# Nanobody substitutions at the surface of a DUF336-domain-containing protein

The site on this DUF336-domain-containing protein posed a problem of mixed chemistry. Aliphatic side chains lay among acidic and basic ones, on a surface built from helices, strands and loops. A nanobody had to cover nonpolar groups while leaving the neighboring charges and backbone with hydrogen-bond partners or access to water.

Target sequence: MKQTPNSTLPANHAAMASPNNLTTAQRTSKLQSKNPIMTTRSPPQLSLKGARIALAASEAKATSLGIDMNIAIVDASTHLVAFSRMPNAKITSINIAIDKAFTAAGHRIGTHMYKEAVWPGGPAFGLGTSNGGRFVTIGGGLPVVDGEGRVVGAVGVSTGTPAQDEVVARAGVEAVEKVLRDEGKVKAKL

Starting nanobody sequence: QVQLVETGGGLVQAGGSLRLSCVASGGTLIFVAMGWFRQAPGKERDFVAGINWGTGSAYYQDSVKGRFTISRDNAKNTVYLQMNSLKPEDTAVYYCKARNALIPPDDDDYDVWGRGTLVTVSS

A model of the two together, with the target as the first chain:
């Protein structure tokens, strides 16, 4: 009862070519090549191993700047996976680091990107007081993006200036993203 | 909504160079990432290069590393692909893709695609 696997395979790469040349079967196969929508999802989530890679790289960068920092790593669901309070980091920025990571993962952008949108009169002015005040629109939170363009987690950093916090967060993100590229598939999608 | 328009394709001799541009306009221009894919006749669409919009970090398919460079201009909502040392195997339609920050991580149906630009590399 074993039969050929190939007669129904989609061959439609002609989305930009002439669709009038496609058979009905080829058009149906093209539509079926999309990922189906399922009742549940299993999106990639940054693991504890990945979080430790981010922490180590961010701590090393903070040390090179001479500034102890709070460094928080969250997964794509914004749950805290790992946290480091370097010894002289500002205690009042512990929750700020966590909430920068929360914001970057939840909104899937760097926390520096809001700019004028969150100023008085801007279209997102109320953001900082929404959701129990957890959104942080100050630089230092950055999403971790895999080779298929998915946010798998985020790094949030606080104690320095927003620019210093962002440099430290970037070191953690880049270290994890390098490992993700090394683990990546030949046909990675962004 | 968001639209992506690619430019810069054309015919070039092997060993030559081309620079592709992809301009995003309309809609909400908040991106997680942008990137380039290509599709040769008879082949599946393959990833070429991508860029983390927040950090500027770039990613490359192994076959183009060292020859292609992706870059971005956040102010112009534009991503570029500099293609050097082109080979006949690089012949394909090149598509720009954007992953909007408002889209769930594993829902590729909501990614925005450009219409594509043809690159032909002759030997």
């Amino acid at each position: 009862m074993k039969q050929t696997p190939n007669s129904t395979l989609p061959a439609n790469h002609a989305a930009m070519a002439s669709p009038n040349n496609l058979t009905t079967a080829q058009r149906t196969s093209k539509l079926q090549s999309k990922n189906p929508i399922m009742t549940t999802r299993s999106p990639p989530q940054l693991s504890l191993k990945g979080a430790r890679i981010a922490l180590a790289a961010s701590e090393a960068k903070a040390t090179s700047l001479g500034i102890d920092m709070n460094i928080a790593i969250v997964d794509a669901s914004t749950h805290l996976v790992a946290f480091s309070r370097m010894p002289n980091a500002k205690i009042t920025s512990i929750n700020i680091a966590i909430d920068k990571a929360f914001t970057a993962a939840g909104h899937r952008i760097g926390t520096h990107m809001y700019k004028e949108a969150v100023w008085p009169g801007g279209p997102a002015f109320g953001l900082g007081t929404s959701n129990g005040g957890r959104f942080v629109t100050i630089g230092g939170g950055l999403p971790v993006v895999d080779g298929e363009g998915r946010v798998v987690g985020a790094v949030g950093v606080s104690t320095g200036t927003p620019a210093q916090d962002e440099v430290v967060a970037r070191a953690g993100v880049e270290a994890v993203e390098k490992v993700l590229r090394d683990e990546g598939k030949v046909k990675a999608k962004l | 909504q968001v639209q992506l328009v690619e430019t810069g394709g054309g015919l070039v001799q092997a060993g030559g160079s081309l620079r592709l541009s992809c301009v995003a306009s309309g809609g909400t221009l908040i991106f997680v990432a942008m990137g380039w894919f290509r599709q040769a006749p008879g082949k599946e669409r393959d990833f070429v290069a991508g860029i983390n919009w927040g950090t500027g970090s770039a990613y490359y398919q192994d076959s183009v590393k060292g020859r292609f460079t992706i870059s971005r201009d956040n102010a112009k909502n534009t991503v570029y692909l500099q293609m050097n040392s082109l080979k006949p195997e690089d012949t394909a339609v090149y598509y720009c893709k954007a992953r909007n920050a408002l889209i769930p991580p594993d829902d590729d149906d909501y990614d925005v695609w450009g219409r594509g630009t043809l690159v032909t590399v002759s030997s």

All structures and changes in binding were computed, and none was measured experimentally. Each round altered the best design so far, called the template, and was compared with it. Substituted positions always belong to the nanobody, which is numbered sequentially rather than by an antibody scheme.

## 1. V32A + D108N

In the starting design, V32 of CDR1 lay against target V145 and V151, while D108 of CDR3 had no consistent partner. The pair of substitutions was predicted to impair binding and was discarded. The variant could not be placed reliably on the target. Shortening V32 may have removed useful nonpolar contact, although D108N could also have contributed.

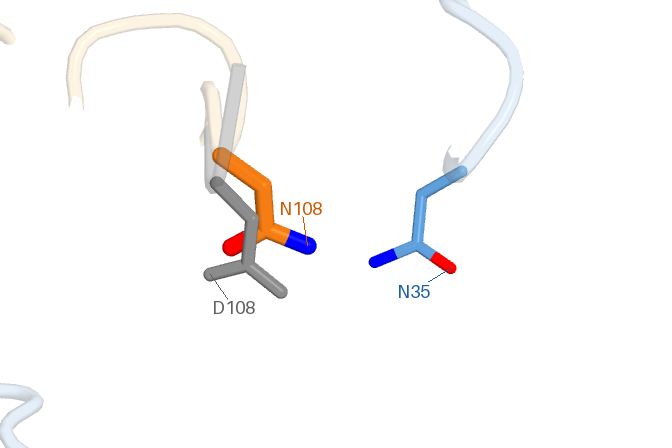
D108N, overlaid on the earlier design's pose near target N35, with the old side chain gray, the new one orange and target residues blue. Throughout, dashed lines are the polar contacts of just the one model drawn; the text counts only contacts that most of the models share.

## 2. I30L + I103V

I30 of CDR1 rested on target I109, and I103 of CDR3 formed a backbone hydrogen bond to target R108. Predicted binding was stronger with the two substitutions, and this variant became the template. L30 and V103 kept the same partners in a shifted pose, so the contacts neither explained the gain nor identified the substitution responsible.

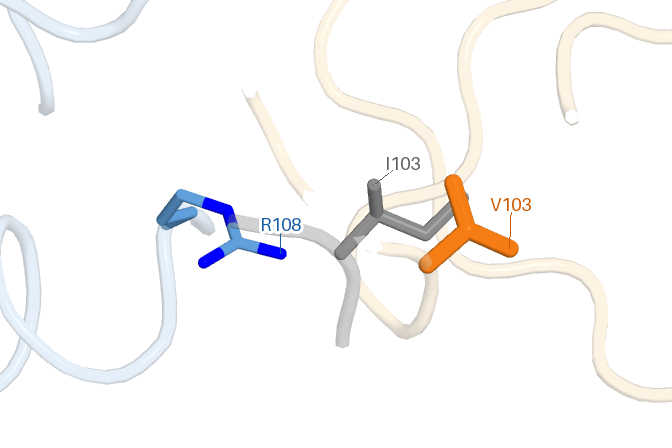
I103V beside target R108.

## 3. V32S

Serine replaced the CDR1 valine that contacted target V145 and V151. This was predicted to destabilize the complex severely, and V32 was retained. No dependable binding orientation emerged. Together with round 1, the result suggested that these target valines needed a nonpolar partner larger than alanine or serine.

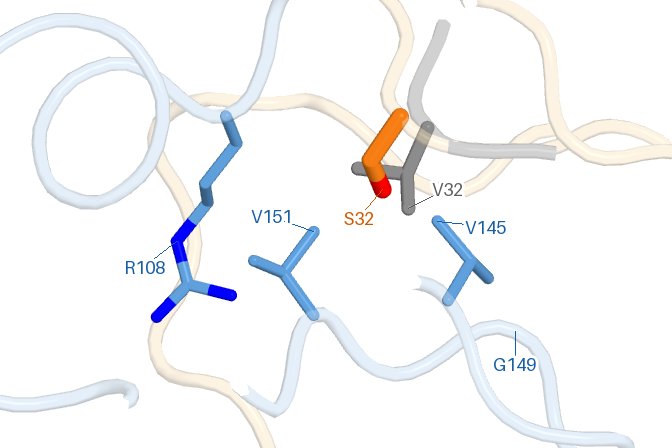
V32S with target R108, V145, G149 and V151.

## 4. T55S

T55 of CDR2 lay against R170 and V173 on a target helix and made a backbone hydrogen bond to R170. Removing its methyl group was predicted to improve binding greatly, and S55 entered the template. The pose shifted, leaving serine in contact with V173. This reduced set of contacts did not account for the gain, which may have come from the way the whole loop settled.

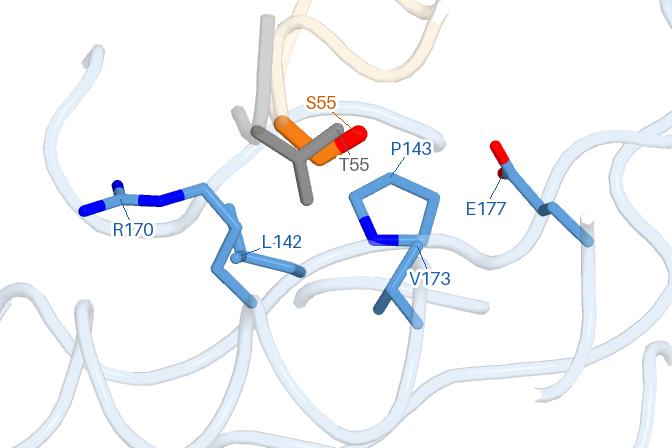
T55S among target L142, P143, R170, V173 and E177.

## 5. Y59M + D106G

Y59 of CDR2 contacted target G147 and R181. D106 of CDR3 formed a salt bridge with target R41 and leaned on target P43. The combination was predicted to be harmful and was not kept.

In a shifted pose, M59 retained both of the tyrosine's partners, G106 only grazed target R150, and nanobody N74 reached target M113. Loss of the aromatic ring, loss of the salt bridge or greater flexibility in CDR3 could each have been responsible.

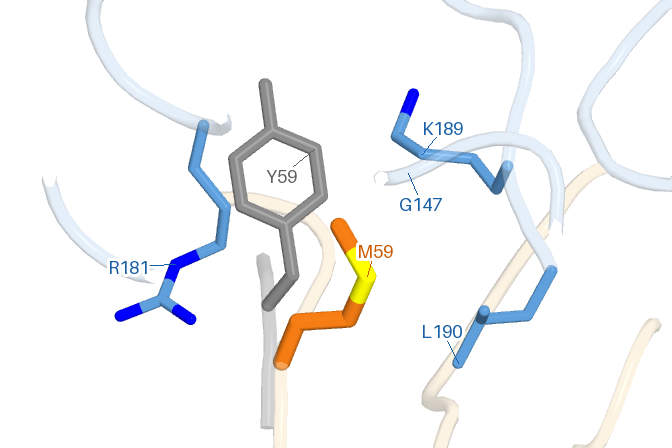
Y59M with target G147, R181, K189 and L190.

## 6. G26A + R99T

G26 of CDR1 made no lasting contact, whereas R99 of CDR3 hydrogen-bonded to the backbone of target E148 and G149. Predicted binding was weaker after these substitutions, so the template stood. The nanobody adopted a different pose, with A26 still unengaged and T99 scarcely reaching G149. Threonine may have been too short for this target loop, but an effect of G26A on the shape of CDR1 was not excluded.

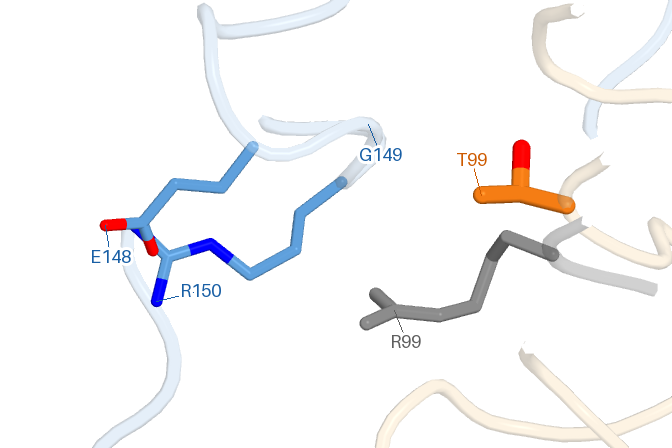
R99T next to target E148, G149 and R150.

## 7. W53Y + D111Q

W53 of CDR2 brushed target M113, and D111 of CDR3 had no regular partner. Together the substitutions were predicted to destabilize the complex, and both were dropped. Y53 met M113 more fully and Q111 remained free, but the pose shifted and nanobody A58 lost its backbone hydrogen bond to target R181. These differences gave no clear explanation for the decline.

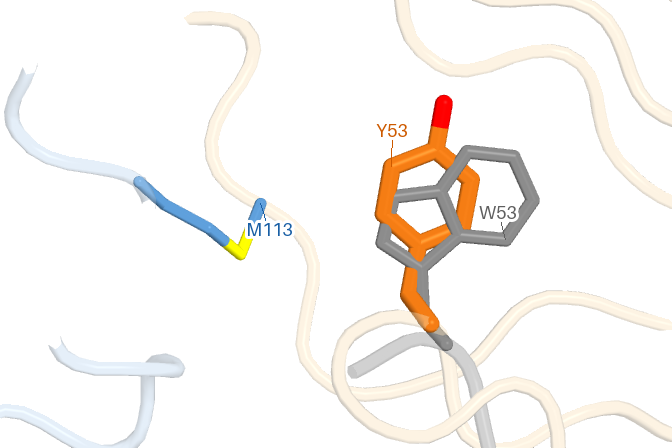
W53Y beside target M113.

## 8. G54S

G54 of CDR2 made only glancing contact with target H112, L142 and E166. Serine here was predicted to be helpful and was carried forward.

S54 hydrogen-bonded to the backbone of target G110 and rested against target P143. As the pose adjusted, nanobody S55 gained contact with target L142, while the bond from nanobody A58 to target R181 was lost. That bond was thus not required for an improvement. A small hydroxyl-bearing side chain probably filled spare room while satisfying an exposed backbone group.

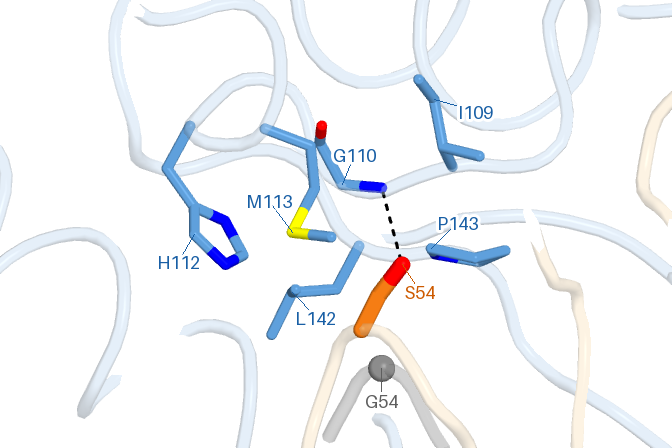
G54S among target I109, G110, H112, M113, L142 and P143.

## 9. S54D + D111E

These substitutions altered S54, the partner of target G110 and P143, and the unengaged D111. Predicted binding was much weaker, and the template was unchanged.

D54 lost both of the serine's contacts and lay against target L142, while E111 just reached target K2. CDR2 was repositioned: nanobody N52 traded its hydrogen bond to the backbone of target P143 for one to that of V145, and nanobody S55 left target L142 and bonded to target E177. Nanobody R99 also lost its bond to target E148. A carboxylate beside leucine, with little to compensate for lost hydration, was a plausible cause, although S54D was not tested alone.

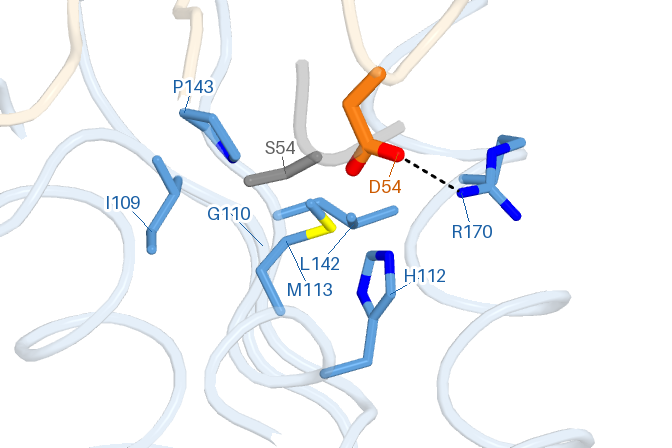
S54D with target I109, G110, H112, M113, L142, P143 and R170.

## 10. S55P

In the current template, S55 sat against target L142 and R170. Proline was predicted to be very harmful and was rejected. No reliable pose was obtained, so its contacts could not be assessed. Because proline restricts backbone rotation and lacks an amide hydrogen, it may have prevented CDR2 from adopting the shape that suited the site.

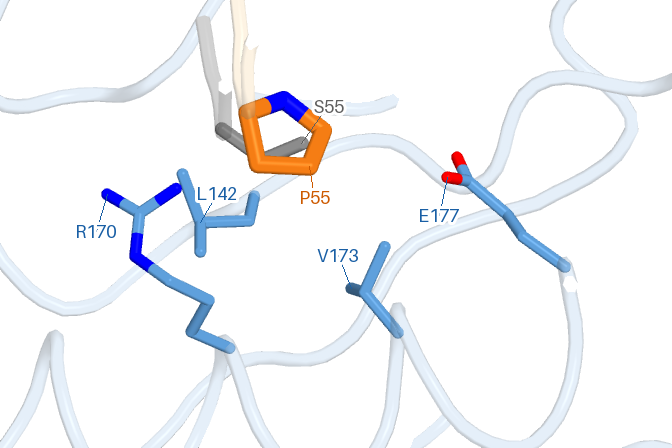
S55P near target L142, R170, V173 and E177.

## 11. S54W + S55T

Two adjacent CDR2 serines were replaced: S54, which engaged target G110 and P143, and S55, which contacted target L142 and R170. The double substitution was predicted to impair binding and was set aside.

W54 hydrogen-bonded to the backbone of target R108 and spread across target I109, G110, H112, M113 and P143. T55 kept the serine's partners and added target V173. The nanobody took a different pose, however, perhaps to make room for the indole ring.

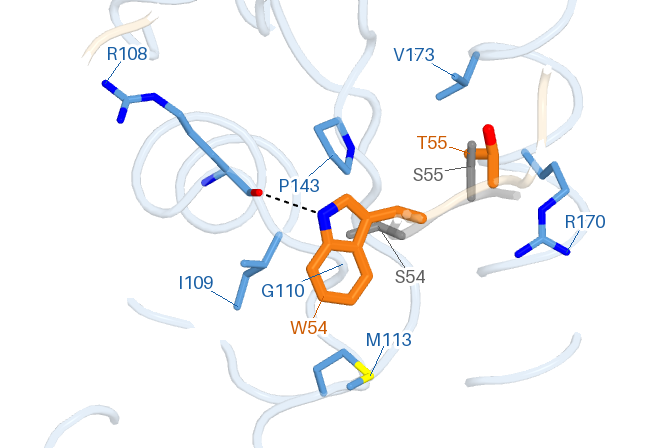
S54W + S55T with target R108, I109, G110, M113, P143, R170 and V173.

## 12. S54W

Tryptophan was next introduced alone, in place of the serine that bonded to target G110 and touched P143. Predicted binding was weaker, and S54 stayed in the template.

W54 made the same broad contacts as in round 11. Nanobody N52, S55 and A58 gained contacts with target E177, V173 and R181, respectively, but S55 left target L142 and nanobody R99 no longer lay against target G149. S54W was therefore sufficient for a decline. Its extra surface apparently did not repay the loss of the G110 bond and the shift in pose.

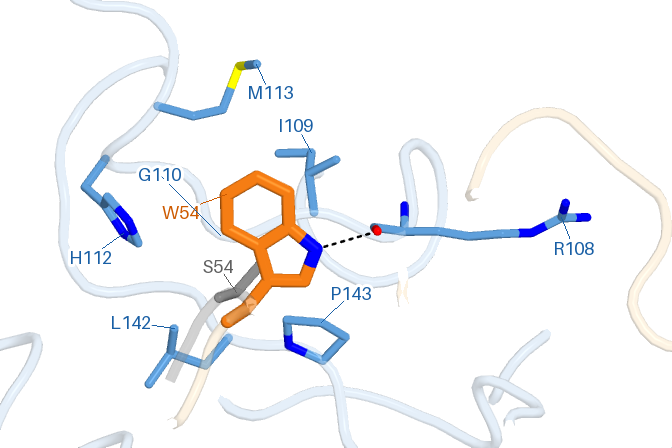
S54W among target R108, I109, G110, H112, M113, L142 and P143.

## 13. S55V + R99L

S55 contacted target L142 and R170, while R99 lay along target G149 and hydrogen-bonded to the backbone of E148 and G149. The two aliphatic replacements were predicted to stabilize the complex, and both joined the template.

V55 contacted target L142 and V173 and formed a backbone hydrogen bond to R170. L99 stayed against G149 without the arginine's hydrogen bonds. In the shifted pose, nanobody L30 met target I109, nanobody V32 exchanged target V151 for R108, and nanobody A58 regained its bond to target R181. The salt bridge from nanobody D106 to target R41 was lost. Better nonpolar complementarity may have driven the gain, but neither substitution could be credited separately.

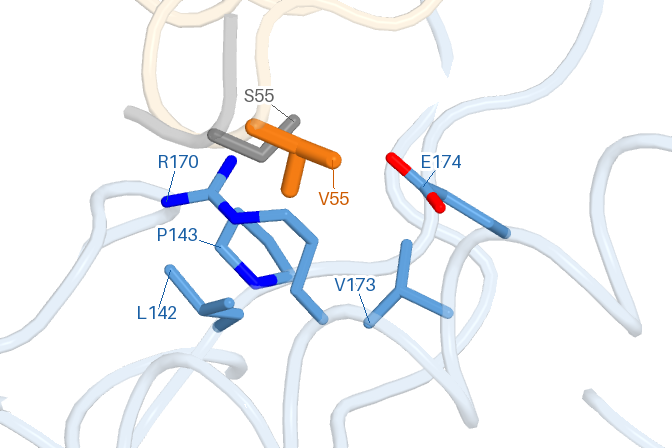
S55V with target L142, P143, R170, V173 and E174.

## 14. V103D

V103 of CDR3 held target R108 through a backbone hydrogen bond. Aspartate was predicted to be harmless but offered no advantage, so valine remained. D103 preserved the bond, and a shift in pose restored the salt bridge between nanobody D106 and target R41. The tolerance was consistent with a position that acted mainly through its backbone.

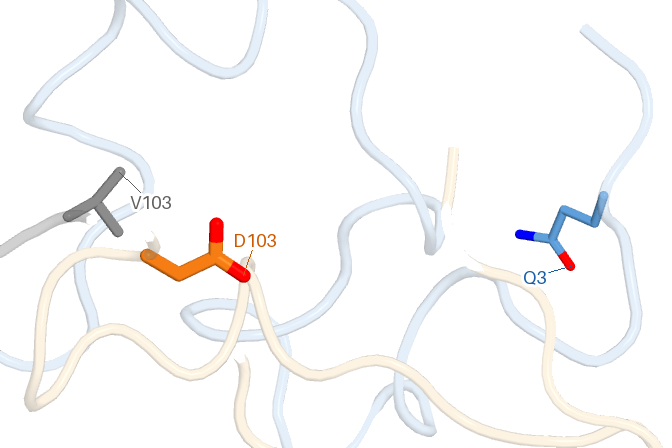
V103D with target Q3.

## 15. Y110A

Y110 of CDR3 only skimmed target R108 and G149. Truncation to alanine left predicted binding essentially unchanged and was not adopted. A110 had no persistent contact, and the salt bridge from nanobody D106 to target R41 returned as the pose shifted. The ring appeared to contribute little, and the bridge again brought no net benefit.

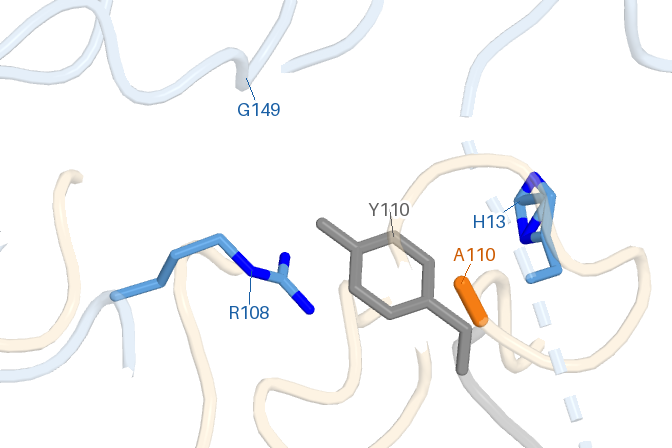
Y110A near target H13, R108 and G149.

## 16. F31V + Y59R

F31 of CDR1 lightly touched target R108 and I109. Y59 hydrogen-bonded to the backbone of target V145 and lay against V145, D146, G147 and R181. This pair was predicted to impair binding and was not retained.

V31 grazed only I109. R59 kept the hydrogen bond but no longer rested on V145, and the shifted pose broke the bond between nanobody A58 and target R181. A positive charge beside R181 may have been unfavorable, although the smaller residue at nanobody position 31 could also have mattered.

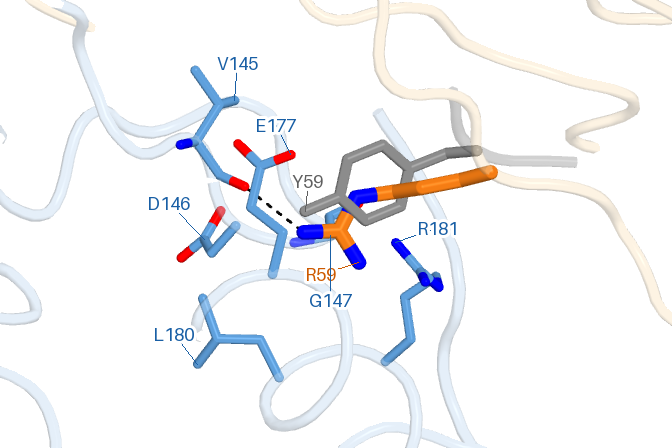
Y59R with target V145, D146, G147, E177, L180 and R181.

## Final design and requirements of the site

The best design was that of round 13, which differed from the start by I30L + G54S + T55V + R99L + I103V. Its interface was modelled with confidence, and its predicted binding was much stronger than that of the starting nanobody.

Final nanobody sequence: QVQLVETGGGLVQAGGSLRLSCVASGGTLLFVAMGWFRQAPGKERDFVAGINWSVGSAYYQDSVKGRFTISRDNAKNTVYLQMNSLKPEDTAVYYCKALNALVPPDDDDYDVWGRGTLVTVSS

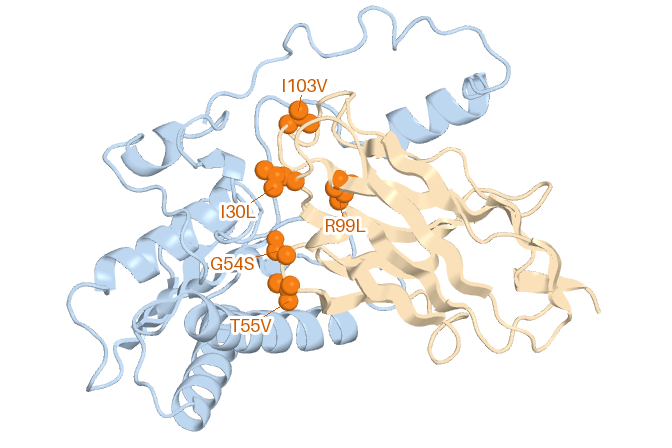
The final complex, with the target pale blue, the nanobody pale orange and side chains that differ from the start as orange spheres.

The predictions favored aliphatic nanobody residues at the target's nonpolar patches: L30 on I109 and M113, V32 on V145, and V55 on L142 and V173. Serine also served well at position 55, and the preferences for L30, V55 and L99 rested on paired substitutions. Nanobody F37 and F47, which were never varied, covered the target's C-terminal L190, and nanobody K97 bonded to its backbone.

Polar recognition relied heavily on backbone groups. Nanobody position 54 favored a small serine directed at target G110, and Y59 offered both a ring and a hydrogen bond to target V145. Nanobody N52 and S57 bonded to target E177, while A101 and V103 used their backbones to hold target R108. Nanobody positions 103 and 110 tolerated very different side chains.

The predictions argued most directly against serine at nanobody position 32, tryptophan at 54 and proline at 55. Evidence from paired substitutions also counted against alanine at 32, aspartate at 54, threonine at 99 and replacement of Y59.